Nanobody side-chain swaps against a bacterial DUF6855 domain-containing protein

The starting design is a 125-residue nanobody (VHH) with no reliably predicted way of sitting on its target, a bacterial DUF6855 domain-containing protein. All structures and outcomes here come from computation, and none from experiment.

Target sequence: MARPKTAAKPPKSHSVTYGSGTPDDPWILKTPTLTSDYQAWRDESASPPALVVQVGTTKLSYQLRCVDDLAAMLKAHGDWVPLGTSDEGKPTADGTVEAWARSPKNPVKGYYGLRKGYRGRFANYVPPVLELLGLVELEHQPRNNRVRLAPKGDR

Starting nanobody: QVQLVESGGGVVQTGDSLMLSCTVSGHTSNAVNYGWFRQTPRKQREFVAAIRRSDDLEIYGNSVKGRFTVSRDNAKNMVYLRMNSLKPEDTAVYFCAVLTRGGLPPFVPENYDYWGQGTQVTVSS

In silico complex, binder last:
Amino acid sequence: MARPKTAAKPPKSHSVTYGSGTPDDPWILKTPTLTSDYQAWRDESASPPALVVQVGTTKLSYQLRCVDDLAAMLKAHGDWVPLGTSDEGKPTADGTVEAWARSPKNPVKGYYGLRKGYRGRFANYVPPVLELLGLVELEHQPRNNRVRLAPKGDR
Amino acid sequence: QVQLVESGGGVVQTGDSLMLSCTVSGHTSNAVNYGWFRQTPRKQREFVAAIRRSDDLEIYGNSVKGRFTVSRDNAKNMVYLRMNSLKPEDTAVYFCAVLTRGGLPPFVPENYDYWGQGTQVTVSS
């Protein structure tokens, strides 16, 4: 763990709202750069169960297991991972969260995203959910943000 | 070990503001989150707000969003809860707490390792 978490450039601490994570009481989150608000909730009735993301009028959907699977990948990696956010079908660098989230080697063997045309941008919308849940540390710089598993405390 | 002492509670009227303080002492280098919770006699402790030590991420319960502000002063080892637009439903004993284990949700009271004794806030109608 050679690089410290950087808080450079956010004009002040950011805030998020804990809700139940349902459509009627969604999580209210900001993208990693803190420039856009969005909502997220769980849809346990979907097949497979989904993490739904609402950005303005656009709705995205990811397999809900992505929350646990991303945490497990970060644990196995053991260090910071760059986000690498990219739209579906656009390139993203190897070794990024975005690349992993569409890799044939991840636990779902491809895109976690569930809606064709809207399967990308995983690294923009999913890491802040893990941050809310206390599972990760997430950088909040204007660009080139990274994420890692939150360090364990004593014990 | 970590010790926490809350202060600033009292009796106020609906619509008033109040600021709670929490003095945190002892081995604070392991702190991950500082949290505020509240409790009435017949209910489980309700999450109010938390602030993450590493980057000051603020997390609010839905019932207090927009009315309460959590903050801290690292140099003084103080955590604050400013409560605006108080309602009778905010009447409770307010506790501050420290979570020292990473990877745990900060809105679950069972995840917090050290707790203050609490301070009573009573909001009259």
């Amino acid at each position: 763990m050679a690089r410290p978490k950087t808080a450079a450039k956010p004009p002040k601490s950011h805030s998020v709202t804990y809700g139940s994570g349902t459509p009627d009481d969604p999580w209210i989150l900001k993208t990693p750069t803190l420039t856009s608000d969005y909502q997220a909730w769980r849809d346990e009735s979907a097949s497979p169960p989904a993490l739904v993301v609402q950005v303005g009028t656009t709705k995205l959907s990811y397999q809900l297991r992505c929350v646990d699977d991303l945490a497990a990948m970060l644990k196995a990696h053991g260090d910071w991972v760059p986000l690498g956010t990219s739209d579906e079908g656009k390139p993203t660098a190897d070794g990024t969260v975005e690349a992993w989230a569409r890799s044939p080697k991840n636990p779902v063997k491809g895109y976690y995203g569930l809606r064709k045309g809207y399967r990308g941008r995983f690294a923009n919308y999913v890491p802040p959910v893990l941050e809310l849940l206390g599972l990760v540390e997430l950088e909040h710089q204007p660009r080139n943000n990274r994420v890692r598993l939150a360090p364990k405390g004593d014990r | 070990q970590v010790q926490l002492v809350e202060s600033g509670g009292g009796v106020v009227q609906t619509g008033d503001s109040l600021m709670l303080s929490c003095t945190v002492s002892g081995h604070t280098s392991n702190a991950v989150n500082y949290g505020w919770f509240r409790q009435t006699p017949r209910k489980q402790r309700e999450f109010v707000a938390a602030i993450r030590r590493s980057d000051d991420l603020e997390i609010y319960g839905n019932s207090v969003k927009g009315r309460f502000t959590v903050s801290r002063d690292n140099a003084k080892n103080m955590v604050y809860l400013r409560m605006n637009s108080l309602k009778p439903e905010d009447t409770a004993v307010y506790f501050c707490a420290v979570l020292t284990r990473g990877g745990l949700p900060p809105f679950v009271p069972e995840n917090y390792d050290y707790w203050g004794q609490g301070t009573q806030v009573t909001v009259s109608s």

Each round makes swaps in the parent sequence, meaning the best design so far, and is judged against it. Numbering runs sequentially along each chain rather than following an antibody scheme.

Round 1. With glutamate in place of Arg101 and asparagine in place of Phe107, both in CDR3, predicted binding is worse than for the parent sequence. The swaps reverse a charge and remove an aromatic ring, but neither design docks convincingly, so contacts offer no explanation. Both swaps are dropped.

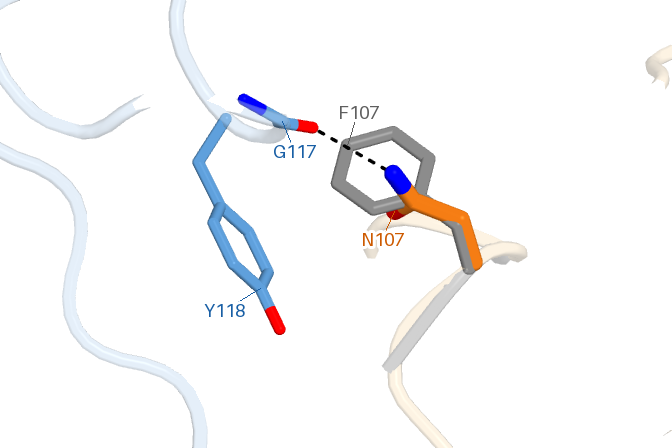
Asparagine in place of Phe107 near target Gly117 and Tyr118, with the old binder laid onto the new pose; in close-ups the old side chain is gray, the new one orange and target residues blue. Each close-up shows one of several predicted models, with close polar atoms joined by dashes; the description keeps to bonds found in a majority of the models.

Round 2. For the variant with lysine in place of Arg52 (CDR2) and serine in place of Gly103 (CDR3), predicted binding strength shrinks. The pose is still uncertain, leaving no contacts to interpret, and the parent sequence stays.

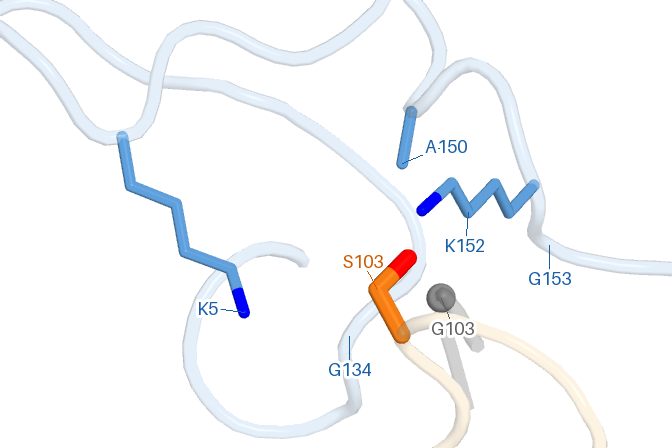
Serine in place of Gly103 with target Lys5, Gly134, Ala150, Lys152 and Gly153, the old binder laid onto the new pose.

Round 3. Proline in place of Leu104 brings a loss in modelled engagement of the target. Proline restricts the backbone, but without a dependable pose there is no telling whether that matters in this part of CDR3. Leucine stays.

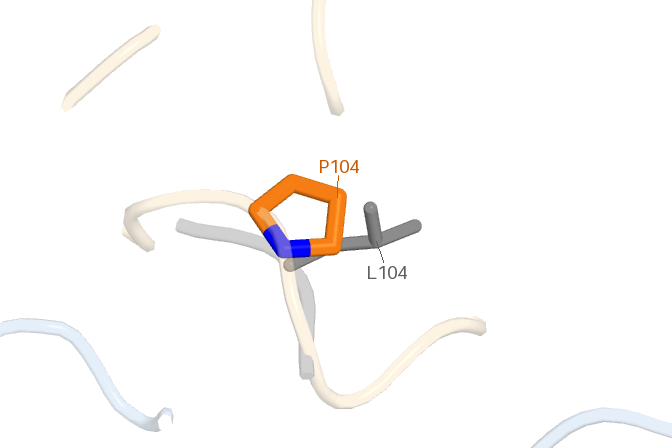
Proline in place of Leu104, with no target residue close enough to draw.

Round 4. The sequence containing lysine in place of Arg52 and serine in place of Gly102 (CDR3) is predicted to bind far more tightly. A credible pose now appears. Lys52 hydrogen-bonds to the backbone of target Val136, while Ser102 hydrogen-bonds to the backbone of target Pro151 and rests against Lys152. These bonds plausibly anchor both loops. Lys52 was also in the losing pair of round 2, but neither swap is tested alone, so the credit stays with the pair. Both enter the parent sequence.

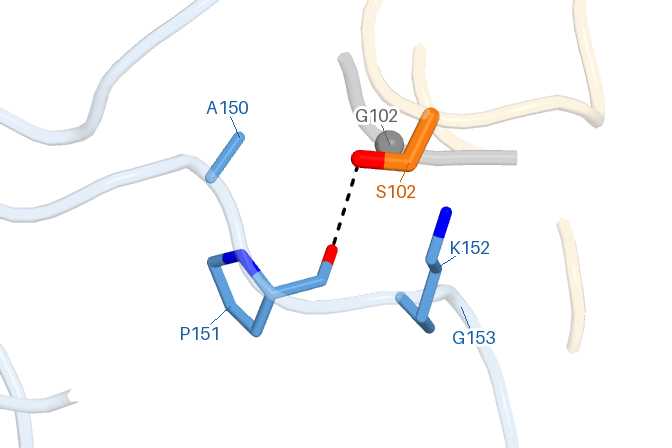
Serine in place of Gly102 beside target Ala150, Pro151, Lys152 and Gly153.

Round 5. Isoleucine in place of Glu58, in CDR2, shifts predicted binding favorably and is kept. Both residues make backbone-to-backbone hydrogen bonds with target His14 and Val16 and lie against Ser15. What is new is that neighboring binder Ile59 reaches target Tyr18. Isoleucine favors extended backbones, so it may steady CDR2 along this target strand.

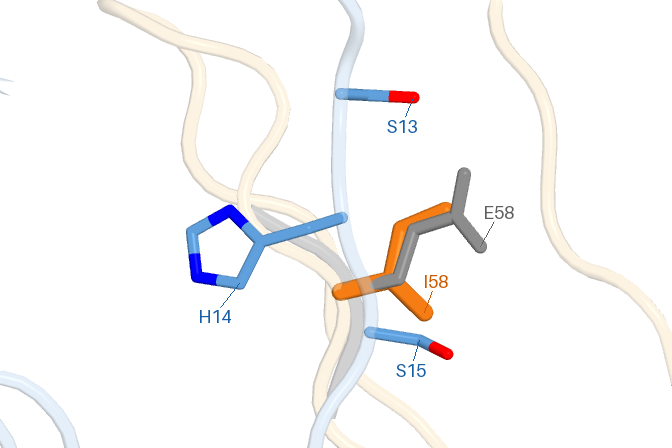
Isoleucine in place of Glu58 beside target Ser13, His14 and Ser15.

Round 6. With tryptophan in place of Ser102 and asparagine in place of Gly103, predicted binding is far worse than for the parent sequence. Ser102 had its bond to target Pro151, and Gly103 only grazed Gly134, Leu135 and Ala150. The variant has no trustworthy pose. Trading a small hydroxyl group for a bulky ring could be responsible, though the swaps cannot be separated. Neither is kept.

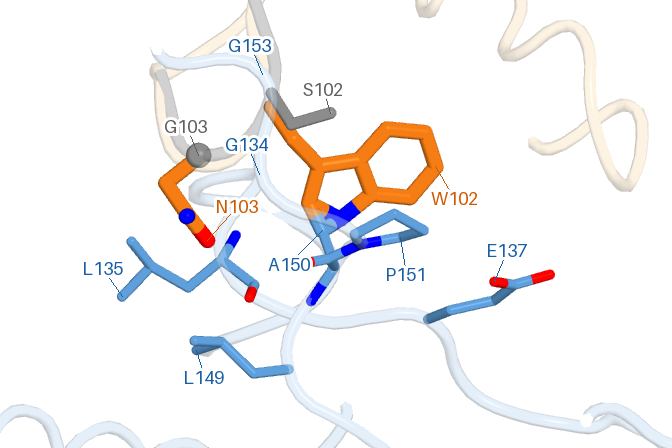
Tryptophan in place of Ser102 and asparagine in place of Gly103, with target Gly134, Leu135, Glu137, Leu149, Ala150, Pro151 and Gly153.

Round 7. For the variant with tyrosine in place of both Asp55 (CDR2) and Phe107, predicted binding strength shrinks sharply. Asp55 sat near the like charge of target Glu131, whereas Tyr55 leans on Pro11. Phe107 nestled against target Tyr18, Leu132 and Leu133, and Tyr107 loses Leu132, perhaps because its hydroxyl suits that greasy patch poorly. Binder Asp56 gains a backbone bond to target His14, yet the pair is discarded.

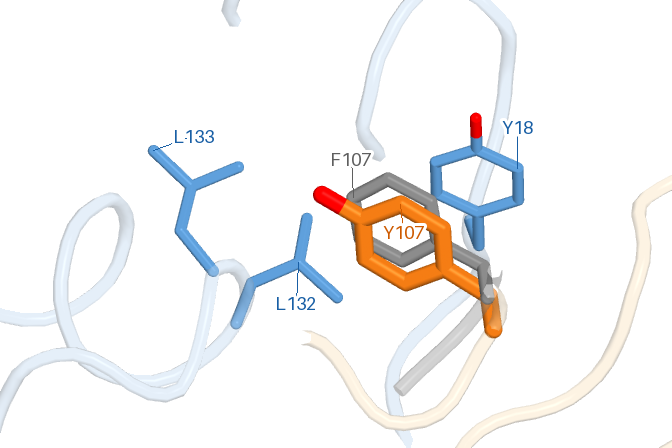
Tyrosine in place of Phe107 beside target Tyr18, Leu132 and Leu133.

Round 8. Leucine in place of Phe107 brings a large loss in modelled engagement. The complex no longer settles into a clear pose. Leucine is hydrophobic too, so the patch of target Tyr18, Leu132 and Leu133 seems to need the size and flat face of the ring. Phenylalanine stays.

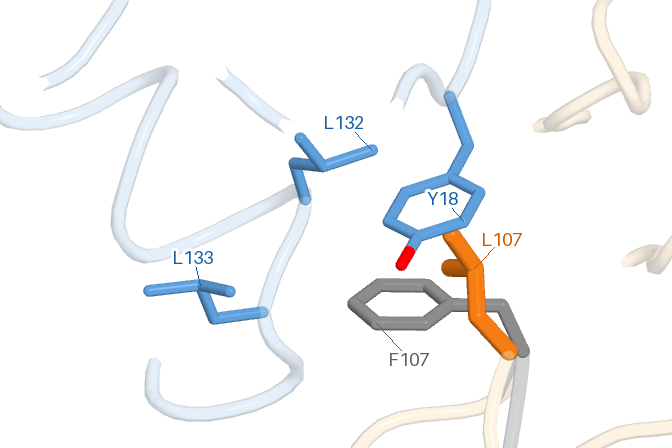
Leucine in place of Phe107 with target Tyr18, Leu132 and Leu133, the variant laid onto the earlier design's pose.

Round 9. The sequence containing alanine in place of Val32, in CDR1, is predicted to bind more loosely. Neither residue touches the target consistently, and binder Asp56 again gains its backbone bond to target His14, so the contacts do not explain the drop. Valine stays.

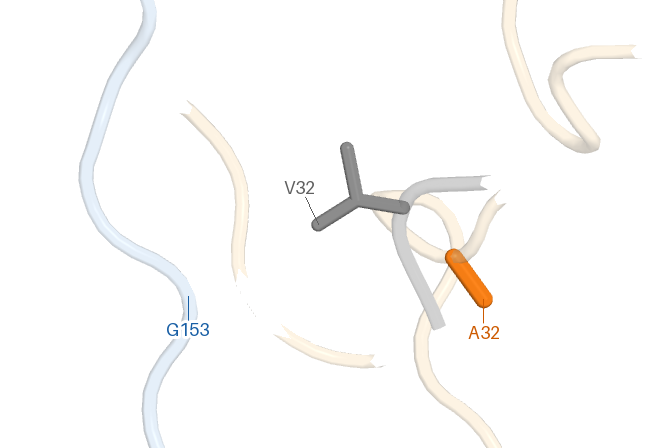
Alanine in place of Val32 with target Gly153.

Round 10. Leucine in place of Asp55, together with methionine in place of Ile59 (CDR2), shifts predicted binding very unfavorably. The charge near target Glu131 is gone, but so is any reliable pose. Ile59 fitted against target Val16, Tyr18 and Leu132, and flexible methionine may fill that space less well, though either swap could be at fault. Both are dropped.

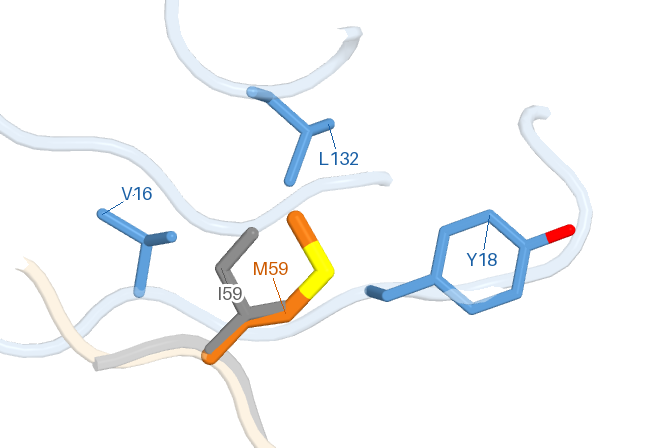
Methionine in place of Ile59 with target Val16, Tyr18 and Leu132, the variant laid onto the earlier design's pose.

Round 11. With phenylalanine in place of Ile58, predicted binding is worse than for the parent sequence. Phe58 keeps the backbone bonds and the contact with target Ser15, and adds Ser13, while binder Asp56 bonds to the His14 backbone. However, binder Ile59 loses target Tyr18, the contact gained in round 5. Position 58 may matter mostly through how it sets up its neighbor. Isoleucine stays.

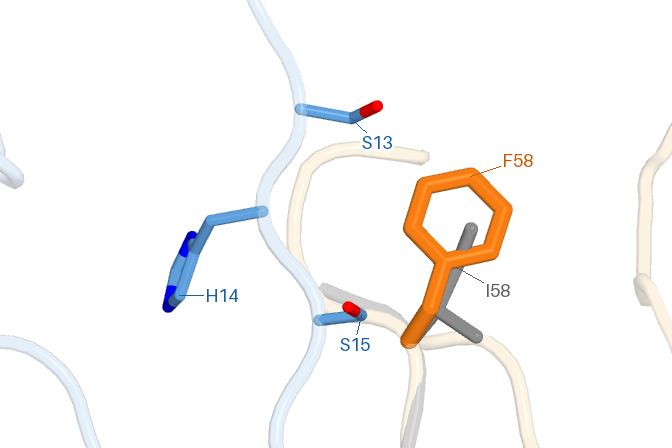
Phenylalanine in place of Ile58 beside target Ser13, His14 and Ser15.

Round 12. For the variant with methionine in place of Leu57, in CDR2, predicted binding strength holds about steady. Both side chains lie against target His14, Val16 and Glu131, so a similar hydrophobic residue apparently does the same job. The parent sequence keeps leucine.

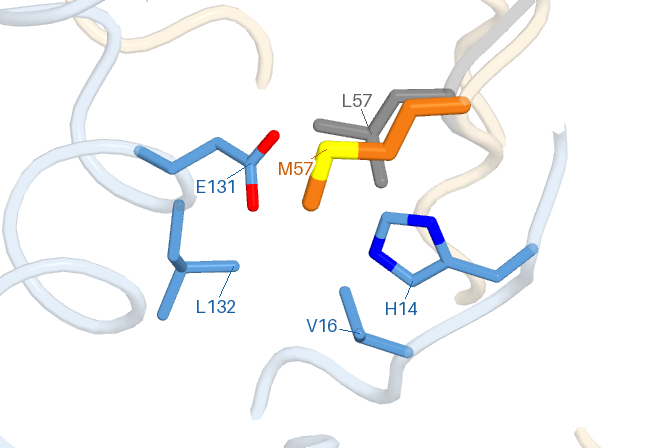
Methionine in place of Leu57 beside target His14, Val16, Glu131 and Leu132.

Round 13. Valine in place of Ile59 and aspartate in place of Thr100 (CDR3) bring a loss in modelled engagement. The shorter Val59 keeps target Leu132 but no longer reaches Val16 or Tyr18, and binder Phe107 loses target Leu133. Position 100 has no lasting contact either way. Thinner hydrophobic packing is a likely cause, although an indirect effect of Asp100 is possible. Neither swap is kept.

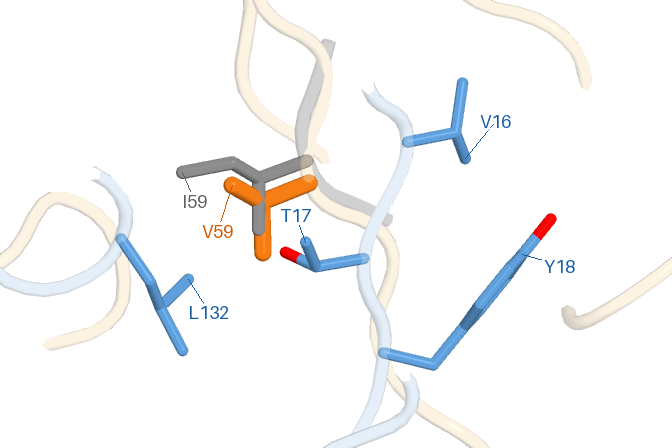
Valine in place of Ile59 beside target Val16, Thr17, Tyr18 and Leu132.

Round 14. The sequence containing asparagine in place of Asp55 and arginine in place of Gly103 is predicted to bind more tightly. Asn55 removes the negative charge near target Glu131 and only brushes His14, Glu131, Leu138 and His140. Where glycine made little contact, Arg103 lies against target Leu149 and Ala150 and hydrogen-bonds to the Ala150 backbone. Target Glu137 also gains a salt bridge from binder Lys52 and a hydrogen bond from binder Ser54. Less repulsion and added contact may both help, and both swaps join the parent sequence.

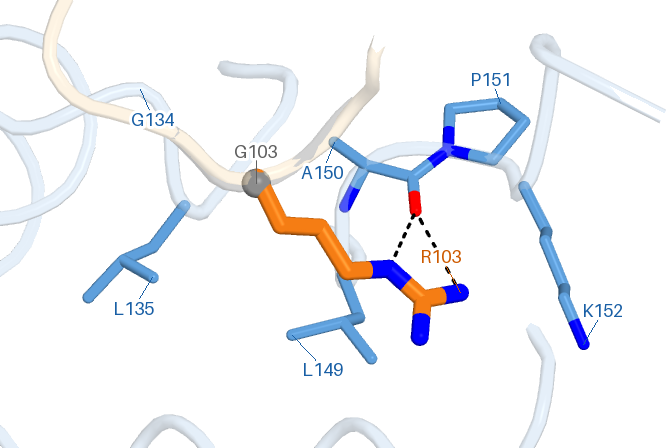
Arginine in place of Gly103 with target Gly134, Leu135, Leu149, Ala150, Pro151 and Lys152.

Round 15. Tyrosine in place of Ser102, together with proline in place of Phe107, shifts predicted binding very unfavorably. The swaps remove both the serine that bonded to target Pro151 and the ring on the Tyr18 patch, and no convincing pose remains. Either could account for this, and both are dropped.

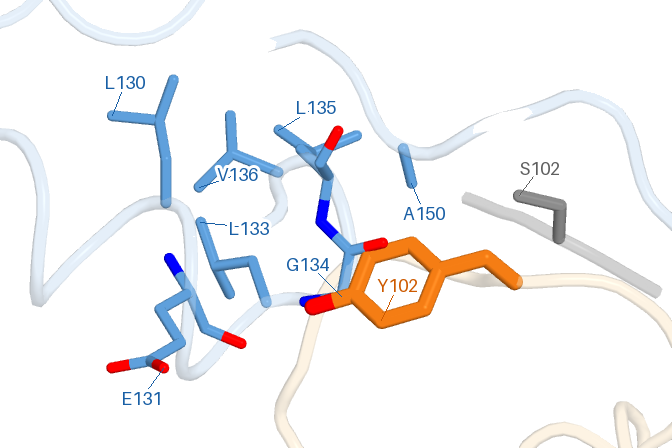
Tyrosine in place of Ser102 with target Leu130, Glu131, Leu133, Gly134, Leu135, Val136 and Ala150, the variant laid onto the earlier design's pose.

Round 16. With tyrosine in place of Leu57, predicted binding is roughly equivalent to that of the parent sequence. Tyr57 keeps leucine's contacts and also touches target Leu132, hydrogen-bonding to its backbone. Binder Asn62 picks up target Thr17, but binder Lys52 loses its bond to target Val136. The gains and the loss may cancel, and leucine stays.

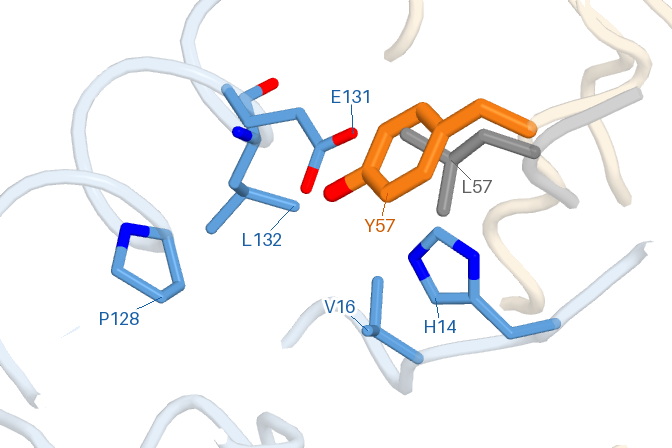
Tyrosine in place of Leu57 beside target His14, Val16, Pro128, Glu131 and Leu132.

Round 17. For the variant with isoleucine in place of Leu57 and aspartate in place of Thr100, predicted binding strength shrinks sharply. The pose moves, and Ile57 merely grazes target His140, giving up leucine's contacts. Binder Lys52, Ser54 and Ile59 lose their links to target Val136, Glu137 and Tyr18, respectively. Unlike leucine, methionine and tyrosine, isoleucine branches next to the backbone, which may fit badly here. Asp100 still has no stable contact, but it was also in the losing pair of round 13 and may contribute. Both are dropped.

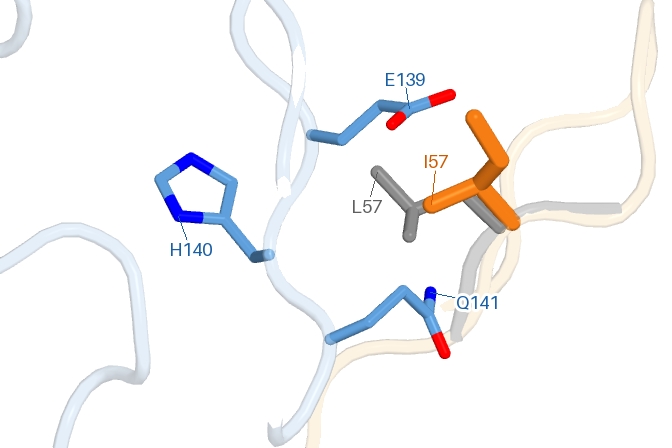
Isoleucine in place of Leu57 near target Glu139, His140 and Gln141, the old binder laid onto the new pose.

Round 18. Tyrosine in place of Phe107, on its own, brings a loss in modelled engagement. The ring keeps target Tyr18 but loses Leu132 and Leu133, supporting the idea that a hydroxyl is unwelcome by these leucines. Phenylalanine stays.

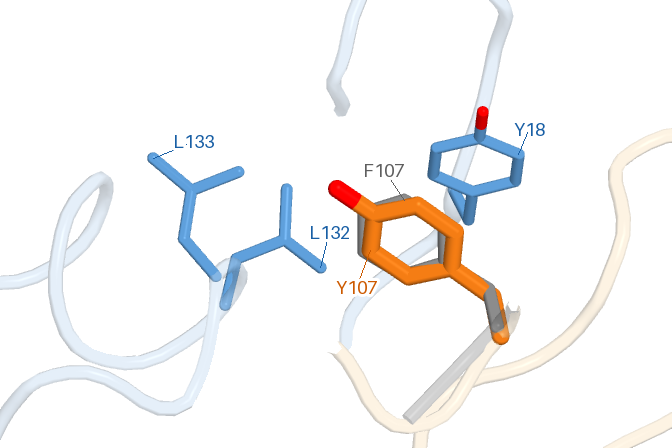
Tyrosine in place of Phe107 beside target Tyr18, Leu132 and Leu133.

The best design overall comes from round 14 and carries Lys52, Asn55, Ile58, Ser102 and Arg103. It has a well-defined modelled interface and is predicted to bind far better than the start.

Final nanobody: QVQLVESGGGVVQTGDSLMLSCTVSGHTSNAVNYGWFRQTPRKQREFVAAIKRSNDLIIYGNSVKGRFTVSRDNAKNMVYLRMNSLKPEDTAVYFCAVLTRSRLPPFVPENYDYWGQGTQVTVSS

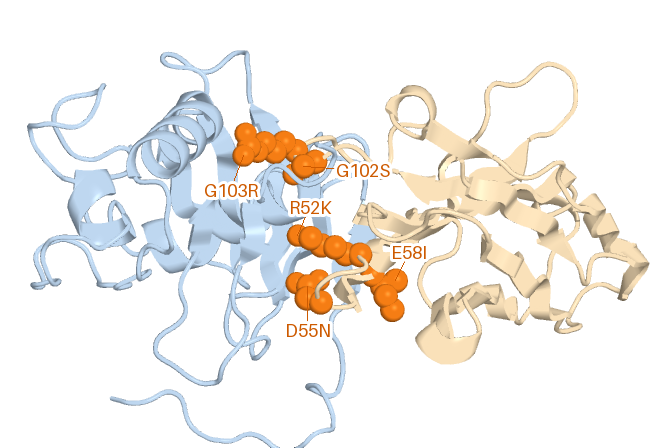
The whole final complex, with the target pale blue, the binder pale orange and side chains that differ from the start as orange spheres.

For this target, the predictions favor backbone pairing along its His14 to Tyr18 stretch, supplied by binder Ile58 and framework Tyr60 and Asn62. Framework Phe47 and Lys65 add contacts with target Tyr18 and Thr17. Isoleucine does best of the residues tried at 58. The hydrophobic surface of target Val16, Tyr18, Leu132 and Leu133 appears to want isoleucine at binder position 59 and phenylalanine at 107, while 57 accepts leucine, methionine or tyrosine.

Around that core, the favored binder residues are lysine at 52 and serine at 54 facing target Glu137, neutral asparagine at 55 near Glu131, and a small serine at 102 beside arginine at 103 for the Leu149 to Lys152 stretch. The swaps among these are supported only as pairs.

The predictions argue against leucine or tyrosine at 107, phenylalanine at 58 and alanine at 32. With less certainty, since each came with another swap, they also disfavor bulky rings at 102, valine or methionine at 59, leucine or tyrosine at 55, isoleucine at 57 and aspartate at 100.